The target is a nucleotidyl transferase AbiEii/AbiGii toxin family protein from unclassified Betaproteobacteria.

Target sequence: MFYLELFHALEREQVRYLIVGGVAVNLLGAERMTMDIDLMVSLDAGNLEKFLRVARDLQLKPAVLPVTLEQFCDAATVDAWVRDKHMLAFQLRGTAADAPSVDILVRPVVPFEEAYGRHKRILVGDVTVSVAAPQDIITLKSRTGRQIDQSDIRALHRLDELKSRKRDD

Starting binder sequence: QPTFNFPSSANPRSVAEEILLSIDIDDDADDDELEEFLDVLVFIVSIFFKENKDGSTIKIEILN

Predicted starting complex, target first:
């Protein structure tokens, strides 16, 4: 329910955002999966106001640093976080013990407006989501230095198979 | 625009692969770009299918 509520609210409030990644914590064997979603959000004042309304309505709070949502709206403060604390993402979390994390990339290497011009919109059930294009996702992952799982050798072979299988409709 | 209907019990990776095949991504996109995008699709499908655990059919449609 949390993710449905999140994306319903983001779409309802017309927040400009992009899904750029995430991590599922299925390896913990929990009956309920905890997931961390990585977003880019336009940081102009109008869009930030909309995003913060959504965050407050969902009771999302900064999770890692002793900071406030209001500080996130101040560009000089965010710049200082990047410079002085080497912050890569502003992490928000709900109040439940097993609440998922929503991570907002801070000063991403791809400018938001360029990535937003290339994005894909996908309806899943009754919720529409905005997803960054493949080229932007790989650029963002390359700059973080994160590695894909070593099982990707099999994925590469599968990608070749997918490219040879086109839908005929 | 392609439209899909999957049971919420469907395998998220299989669903994501079907979605990827239908998206009009530039044919000269390299394998690394497609793999990263597929991983994000798997993550998205996994999220929404887990939250709709009642076995209902979930419609998926690419809007652009």
């Amino acid at each position: 329910m949390f993710y449905l509520e999140l994306f319903h609210a983001l779409e309802r409030e017309q927040v400009r955002y992009l899904i750029v990644g995430g991590v599922a914590v299925n390896l913990l064997g929990a009956e309920r999966m905890t997931m961390d979603i990585d977003l880019m959000v336009s940081l102009d004042a109008g869009n930030l106001e909309k995003f913060l309304r959504v965050a407050r309505d969902l009771q999302l709070k900064p999770a890692v640093l002793p900071v406030t949502l209001e500080q996130f709206c101040d560009a000089a403060t965010v710049d200082a976080w990047v410079r002085d604390k080497h912050m890569l993402a502003f992490q928000l979390r709900g109040t439940a013990a097993d609440a998922p994390s929503v991570d907002i990339l801070v000063r991403p290497v791809v400018p938001f407006e360029e990535a937003y011009g290339r994005h894909k919109r996908i309806l899943v059930g009754d919720v529409t989501v905005s997803v960054a294009a493949p080229q932007d996702i790989i650029t963002l992952k390359s700059r973080t230095g994160r590695q894909i799982d070593q099982s990707d050798i099999r994925a590469l072979h599968r990608l070749d198979e997918l490219k040879s299988r086109k839908r005929d409709d | 625009q392609p439209t899909f209907n999957f049971p919420s019990s469907a395998n998220p990776r299989s669903v994501a692969e079907e979605i990827l095949l239908s998206i009009d991504i530039d044919d000269d996109a390299d394998d690394d770009e497609l793999e990263e995008f597929l991983d994000v699709l798997v993550f998205i499908v996994s999220i929404f299918f887990k939250e709709n655990k009642d076995g209902s059919t979930i419609k998926i449609e690419i809007l652009n």

All structures and effects described here come from comparing computed models, and none has been measured.

Introduce Glu35 to Arg in the binder's second helix, and the prediction is no shift in binding. The glutamate only grazes target Leu159, and the arginine finds no lasting partner, so neither charge appears to contribute much. The starting design remains the parent, the best design so far, on which each new one is built.

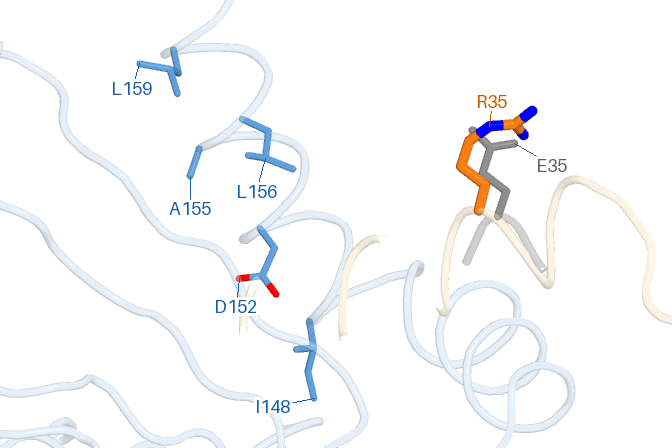
Glu35 to Arg near target Leu156 and Leu159, with the old side chain in gray, the new one in orange and target residues in blue. The close-ups each come from a single predicted structure, whose polar contacts are dashed; the text follows the consensus of the predictions, so the two can differ.

A design combining Leu21 to Met, Lys59 to Arg and Ile60 to Val is predicted to bind about as strongly as the parent. Position 21, in the first helix, makes no stable contact either way. In the second strand, position 59 stops packing against target Leu123 but keeps its backbone hydrogen bond to Gly125, while the smaller Val60 loosens contact with target Val124. These losses seem tolerable, and the parent stays.

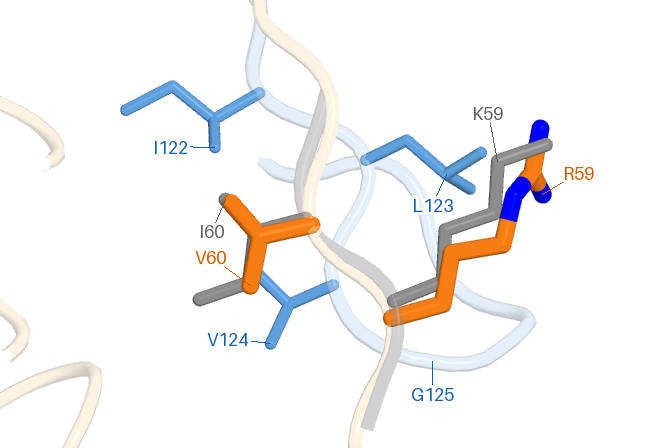
Lys59 to Arg and Ile60 to Val beside target Ile122, Leu123, Val124 and Gly125.

The binder is next changed by Glu33 to Ala, with no net effect on modelled binding. This second-helix residue gives up target Gln135 but still rests against Pro134 and Ile138, nonpolar partners for which a methyl group apparently suffices. The replacement is not adopted here.

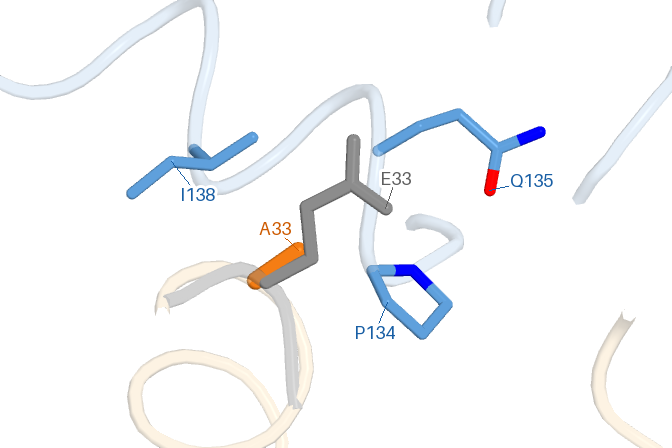
Glu33 to Ala near target Pro134, Gln135 and Ile138, with the old binder laid onto the new pose.

For Leu21 to Ile, Glu36 to Pro and Ile44 to Lys together, the forecast is much worse binding, and no reliable complex emerges. In the parent's second helix, Glu36 forms a salt bridge with target Lys141, and Ile44 packs against target Ile19 and Val131. Proline could disrupt the helix and lysine could bury a charge, but their effects cannot be separated.

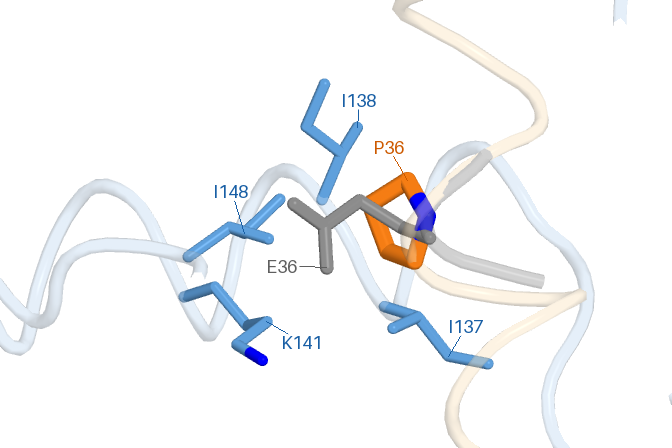
Glu36 to Pro near target Ile138 and Lys141, with the variant laid onto the parent's pose.

With Lys50 to Arg, predicted affinity rises. The lysine, late in the second helix, merely brushes target Met33 and Met35. The arginine packs against Met33 and hydrogen-bonds to its backbone, probably helped by the reach and multiple donors of its guanidinium group. This design becomes the parent.

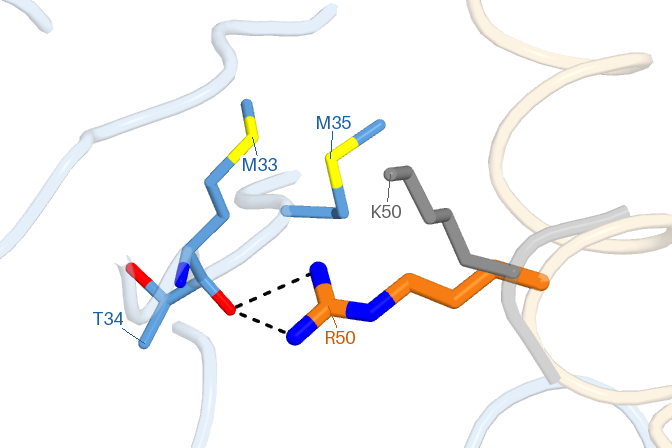
Lys50 to Arg beside target Met33, Thr34 and Met35.

Introduce Glu33 to Ala, Phe43 to Glu and Glu51 to Ala, and predicted binding declines. Phe43, in the middle of the second helix, packs against a largely nonpolar patch including target Gly22, Val23, Met35 and Ile37, which glutamate scarcely reaches. Ala51 loses the hydrogen bonds that Glu51 makes to the target backbone from Met1 to Leu4. Since Ala33 was neutral alone, suspicion falls on the other two, and the parent is retained.

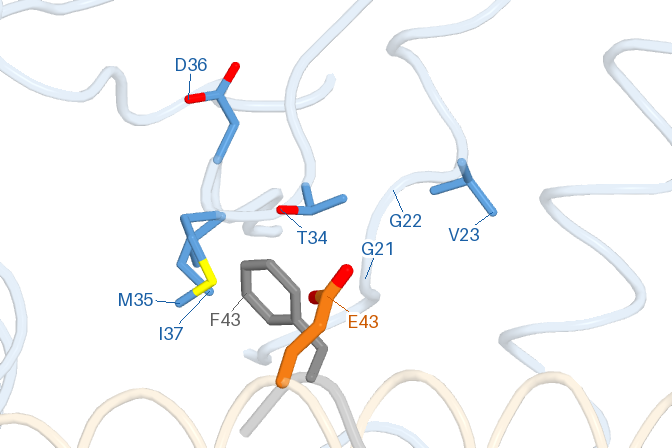
Phe43 to Glu near target Gly22, Val23, Met35 and Ile37.

The Glu51 to Lys variant is expected to bind far less strongly than the parent. Its hydrogen bonds to the target's first residues vanish, and of its contacts only packing on Leu4 survives. A helix begins there, and exposed backbone NH groups at a helix start generally welcome a carboxylate. Lysine cannot accept those bonds and probably adds an unfavorable charge.

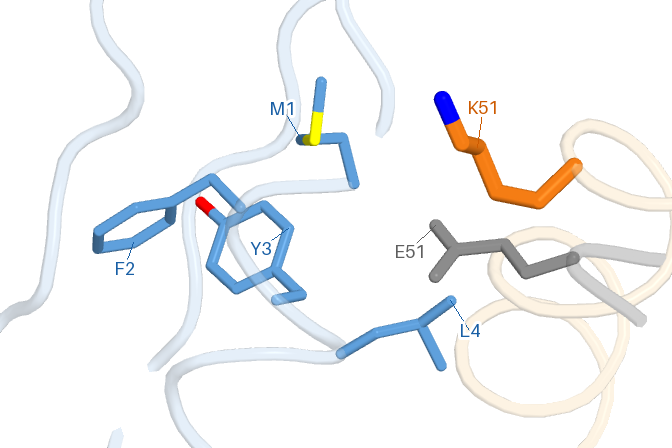
Glu51 to Lys beside target Met1, Phe2, Tyr3 and Leu4.

When the binder is changed by Lys59 to Arg alone, no net effect on binding is predicted. Packing against target Leu123 again disappears while the backbone bond to Gly125 holds, suggesting that strand pairing matters more here than the side chain. The parent keeps its lysine.

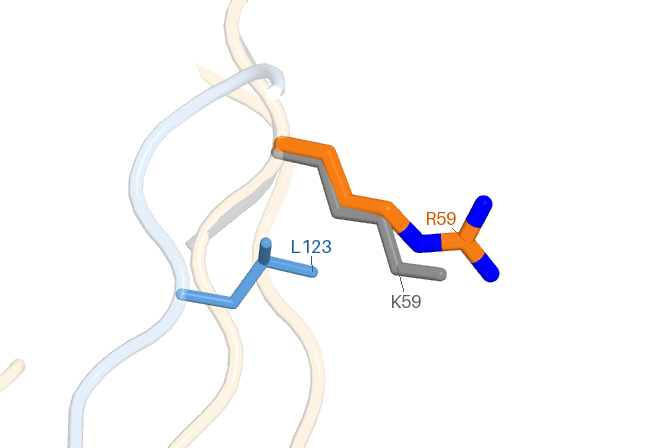
Lys59 to Arg beside target Leu123, with the old binder laid onto the new pose.

The prediction for Phe48 to Tyr, in brief, is little change in binding. From the second helix, Phe48 sits among target Leu4, Phe7, Val124, Val127 and Val129. Tyrosine gains hydrogen bonds to target Asp126 but loses Phe7 and Val129, so polar gains may simply offset lost packing. Phenylalanine stays.

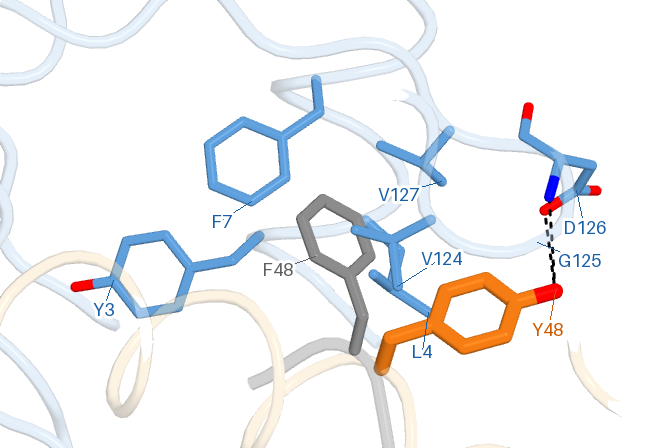
Phe48 to Tyr among target Leu4, Phe7, Val124, Asp126 and Val127.

With Glu33 to Ala, Ser46 to Arg and Ser56 to Ala, computed affinity rises. Ala33 keeps target Pro134 and Ile138, and loop position 56 has no stable contact before or after. In the second helix, Arg46 packs against target Met35, which serine hardly reached. The longer side chain is a plausible contributor, though it is not tested alone, and all three replacements pass into the new parent.

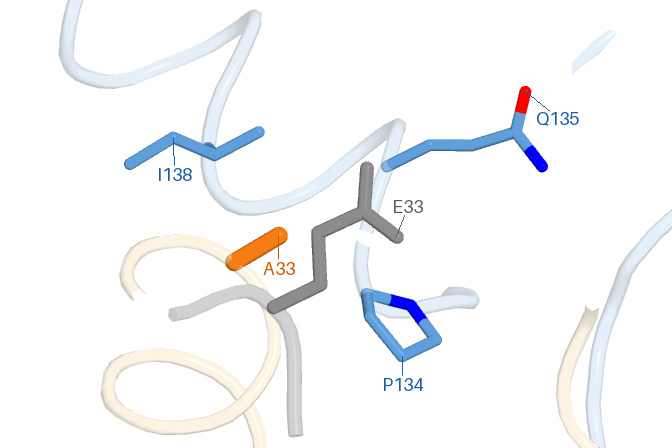
Glu33 to Ala beside target Pro134, Gln135 and Ile138.

Introduce Leu20 to Phe, Asp32 to Glu and Phe43 to Met, and the models show no real shift in binding. Phe20 brings the first helix against target Leu159, Leu162 and Lys166, and Glu32, in the second, packs on target Ile138. Met43 keeps target Gly22 and Ile37 and adds Gly21, but lets go of Val23, Met35 and Asp36. The new contacts bring no overall advantage, and the parent stands.

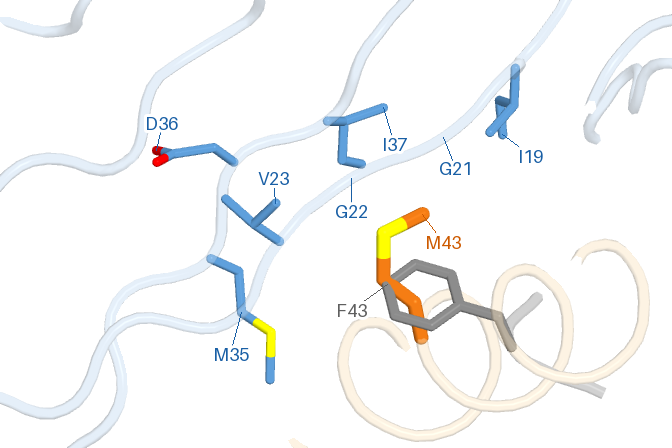
Phe43 to Met near target Gly21, Gly22, Met35 and Ile37.

A design carrying Phe43 to Tyr, Phe48 to Tyr and Glu51 to Asp is predicted to bind less strongly than the parent. Tyr43 leaves target Gly22, Val23 and Ile37, touching Tyr3 and Met35, while Tyr48 again bonds to target Asp126. Asp51 keeps the negative charge but loses the backbone hydrogen bonds, perhaps because it is too short. Tyr48 was neutral alone, which points toward the other two, and none is kept.

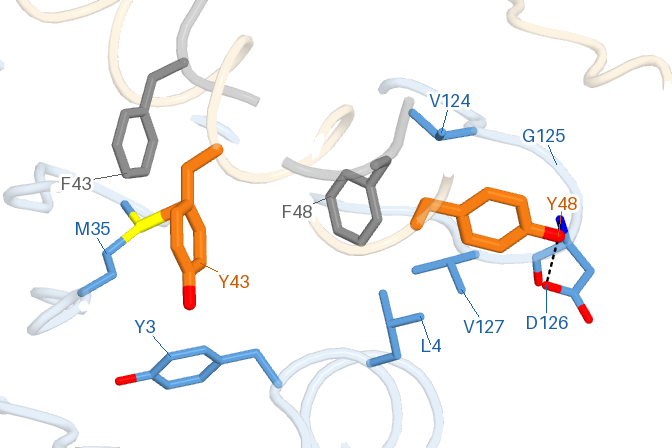
Phe48 to Tyr and Phe43 to Tyr near target Tyr3, Leu4, Met35 and Asp126.

The binder is changed by Gln1 to Pro, Glu51 to Ala and Ile58 to Val, and a large impairment of binding is predicted. Position 1 has no stable contact either way. Ala51 forfeits the bonds to the target's first residues, and Val58, in the second strand, withdraws from target Val124. Weakening both contacts may explain the size of the drop, and the parent is unchanged.

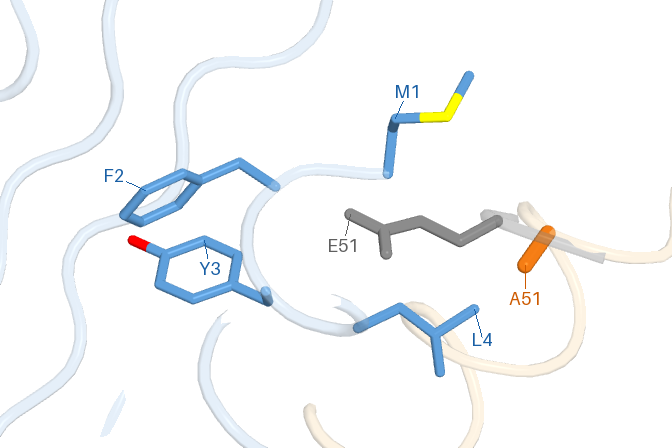
Glu51 to Ala beside target Met1, Phe2, Tyr3 and Leu4.

For Glu51 to Ala, Lys59 to Thr and Glu61 to Arg, the outlook is likely worse binding. In the strand, Thr59 loses packing on target Leu123 but still pairs with Gly125, and Arg61 preserves both packing and backbone bonding with Leu123. Ala51 touches target Met1 and Leu4 without hydrogen bonds, the most conspicuous loss, although not an isolated one. The design is set aside.

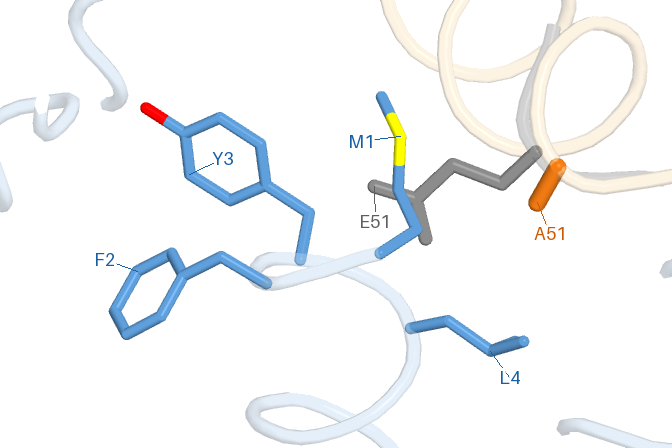
Glu51 to Ala near target Met1 and Leu4.

With Glu35 to Leu, Phe43 to Met and Ile62 to Val, predicted affinity goes up. Where glutamate had no lasting contact, Leu35 packs against target Arg146, Ile148, Asp152 and Leu156. Met43 lies on target Gly21, Gly22, Val23 and Ile37, while Val62, in the strand, gives up target Ile122. Binder Arg13, in the first helix, also gains hydrogen bonds to target Ser151. Nonpolar packing at position 35 is an attractive explanation, but the credit belongs to the set, which becomes the parent.

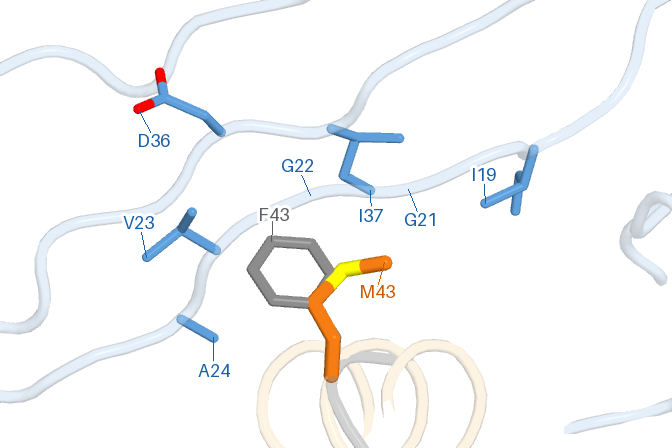
Phe43 to Met against target Gly21, Gly22, Val23 and Ile37, with the old binder laid onto the new pose.

Introduce Glu18 to Ile, Leu41 to Gly and Phe48 to Leu, and predicted binding declines steeply, leaving no dependable model of the complex. Isoleucine cannot reproduce the first helix's salt bridge from Glu18 to target Arg158. Leu41 only skims target Ile122, but glycine may destabilize the second helix, and Leu48 may underfill the pocket around target Phe7. Any of these could contribute, and all are discarded.

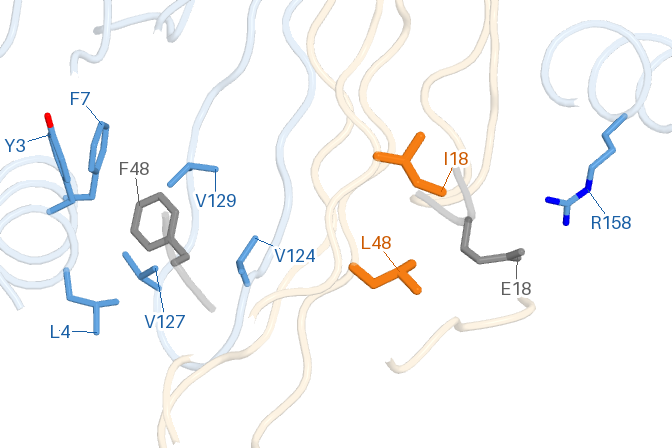
Phe48 to Leu and Glu18 to Ile near target Phe7, Val124 and Arg158, with the variant laid onto the parent's pose.

The variant with Arg13 to Phe, Glu61 to Pro and Leu63 to Arg is modelled as binding far less strongly than the parent. Phe13 loses the bonds to target Ser151 and a salt bridge with Asp152. Pro61, lacking a backbone NH, no longer pairs with target Leu123. In the binder's tail, Arg63 abandons target Arg121 and sits near the like-charged Lys166. The damage is probably shared, and the parent is kept.

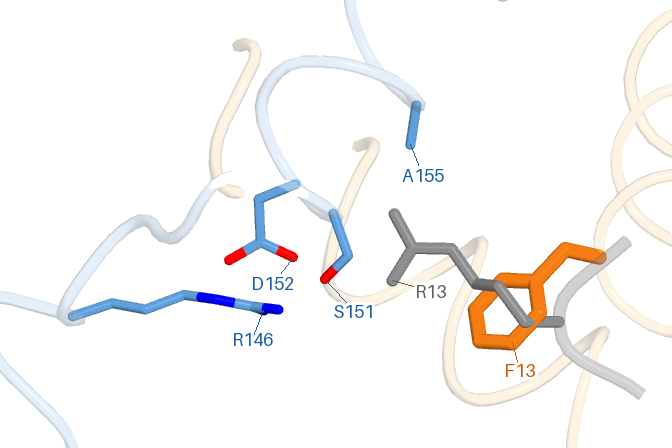
Arg13 to Phe near target Arg146, Ser151, Asp152 and Ala155.

The binder is changed by Glu51 to Ala, Asp54 to Lys and Glu61 to Arg, with no net effect on predicted binding. Loop position 54 has no stable contact, and Arg61 maintains the pairing with target Leu123. Ala51 again loses its hydrogen bonds, and the contacts do not explain why this is tolerated. The value of Glu51 may depend on the rest of the interface. The parent stays.

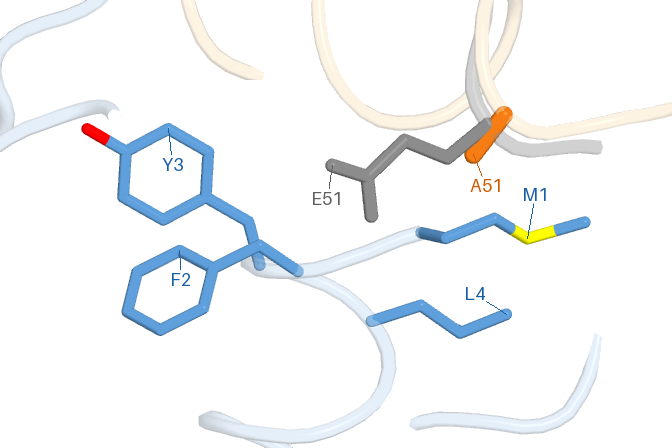
Glu51 to Ala beside target Met1, Phe2, Tyr3 and Leu4.

The best design therefore carries Glu33 to Ala, Glu35 to Leu, Phe43 to Met, Ser46 to Arg, Lys50 to Arg, Ser56 to Ala and Ile62 to Val. Its interface is confidently modelled, and it is predicted to bind far better than the starting design.

Final binder sequence: QPTFNFPSSANPRSVAEEILLSIDIDDDADDDALLEFLDVLVMIVRIFFRENKDGATIKIEVLN

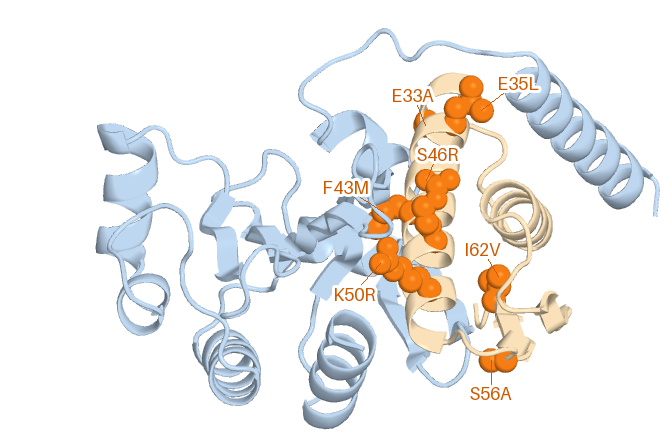
The final complex, with the target in pale blue, the binder in pale orange and side chains that differ from the start as orange spheres.

The predictions favor a binder whose second helix presents nonpolar side chains: leucine at 35, methionine or phenylalanine at 43, isoleucine at 44 and an aromatic ring at 48. Polar anchors surround this core. Arg50 bonds to the target backbone and is the only replacement predicted to help by itself. Glu51 caps the target's first helix and is best kept, although one design tolerates its loss. Binder Arg13, Glu18 and Glu36 meet opposite charges on target Asp152, Arg158 and Lys141. Backbone pairing at binder positions 59, 61 and 63 holds the target's strand edge, with some freedom of side chain at 59 and 61.

The predictions argue most directly against lysine at 51. On the weaker evidence of combined replacements, they also disfavor charge at 43 or 44, proline or glycine within the second helix, and proline in the pairing strand.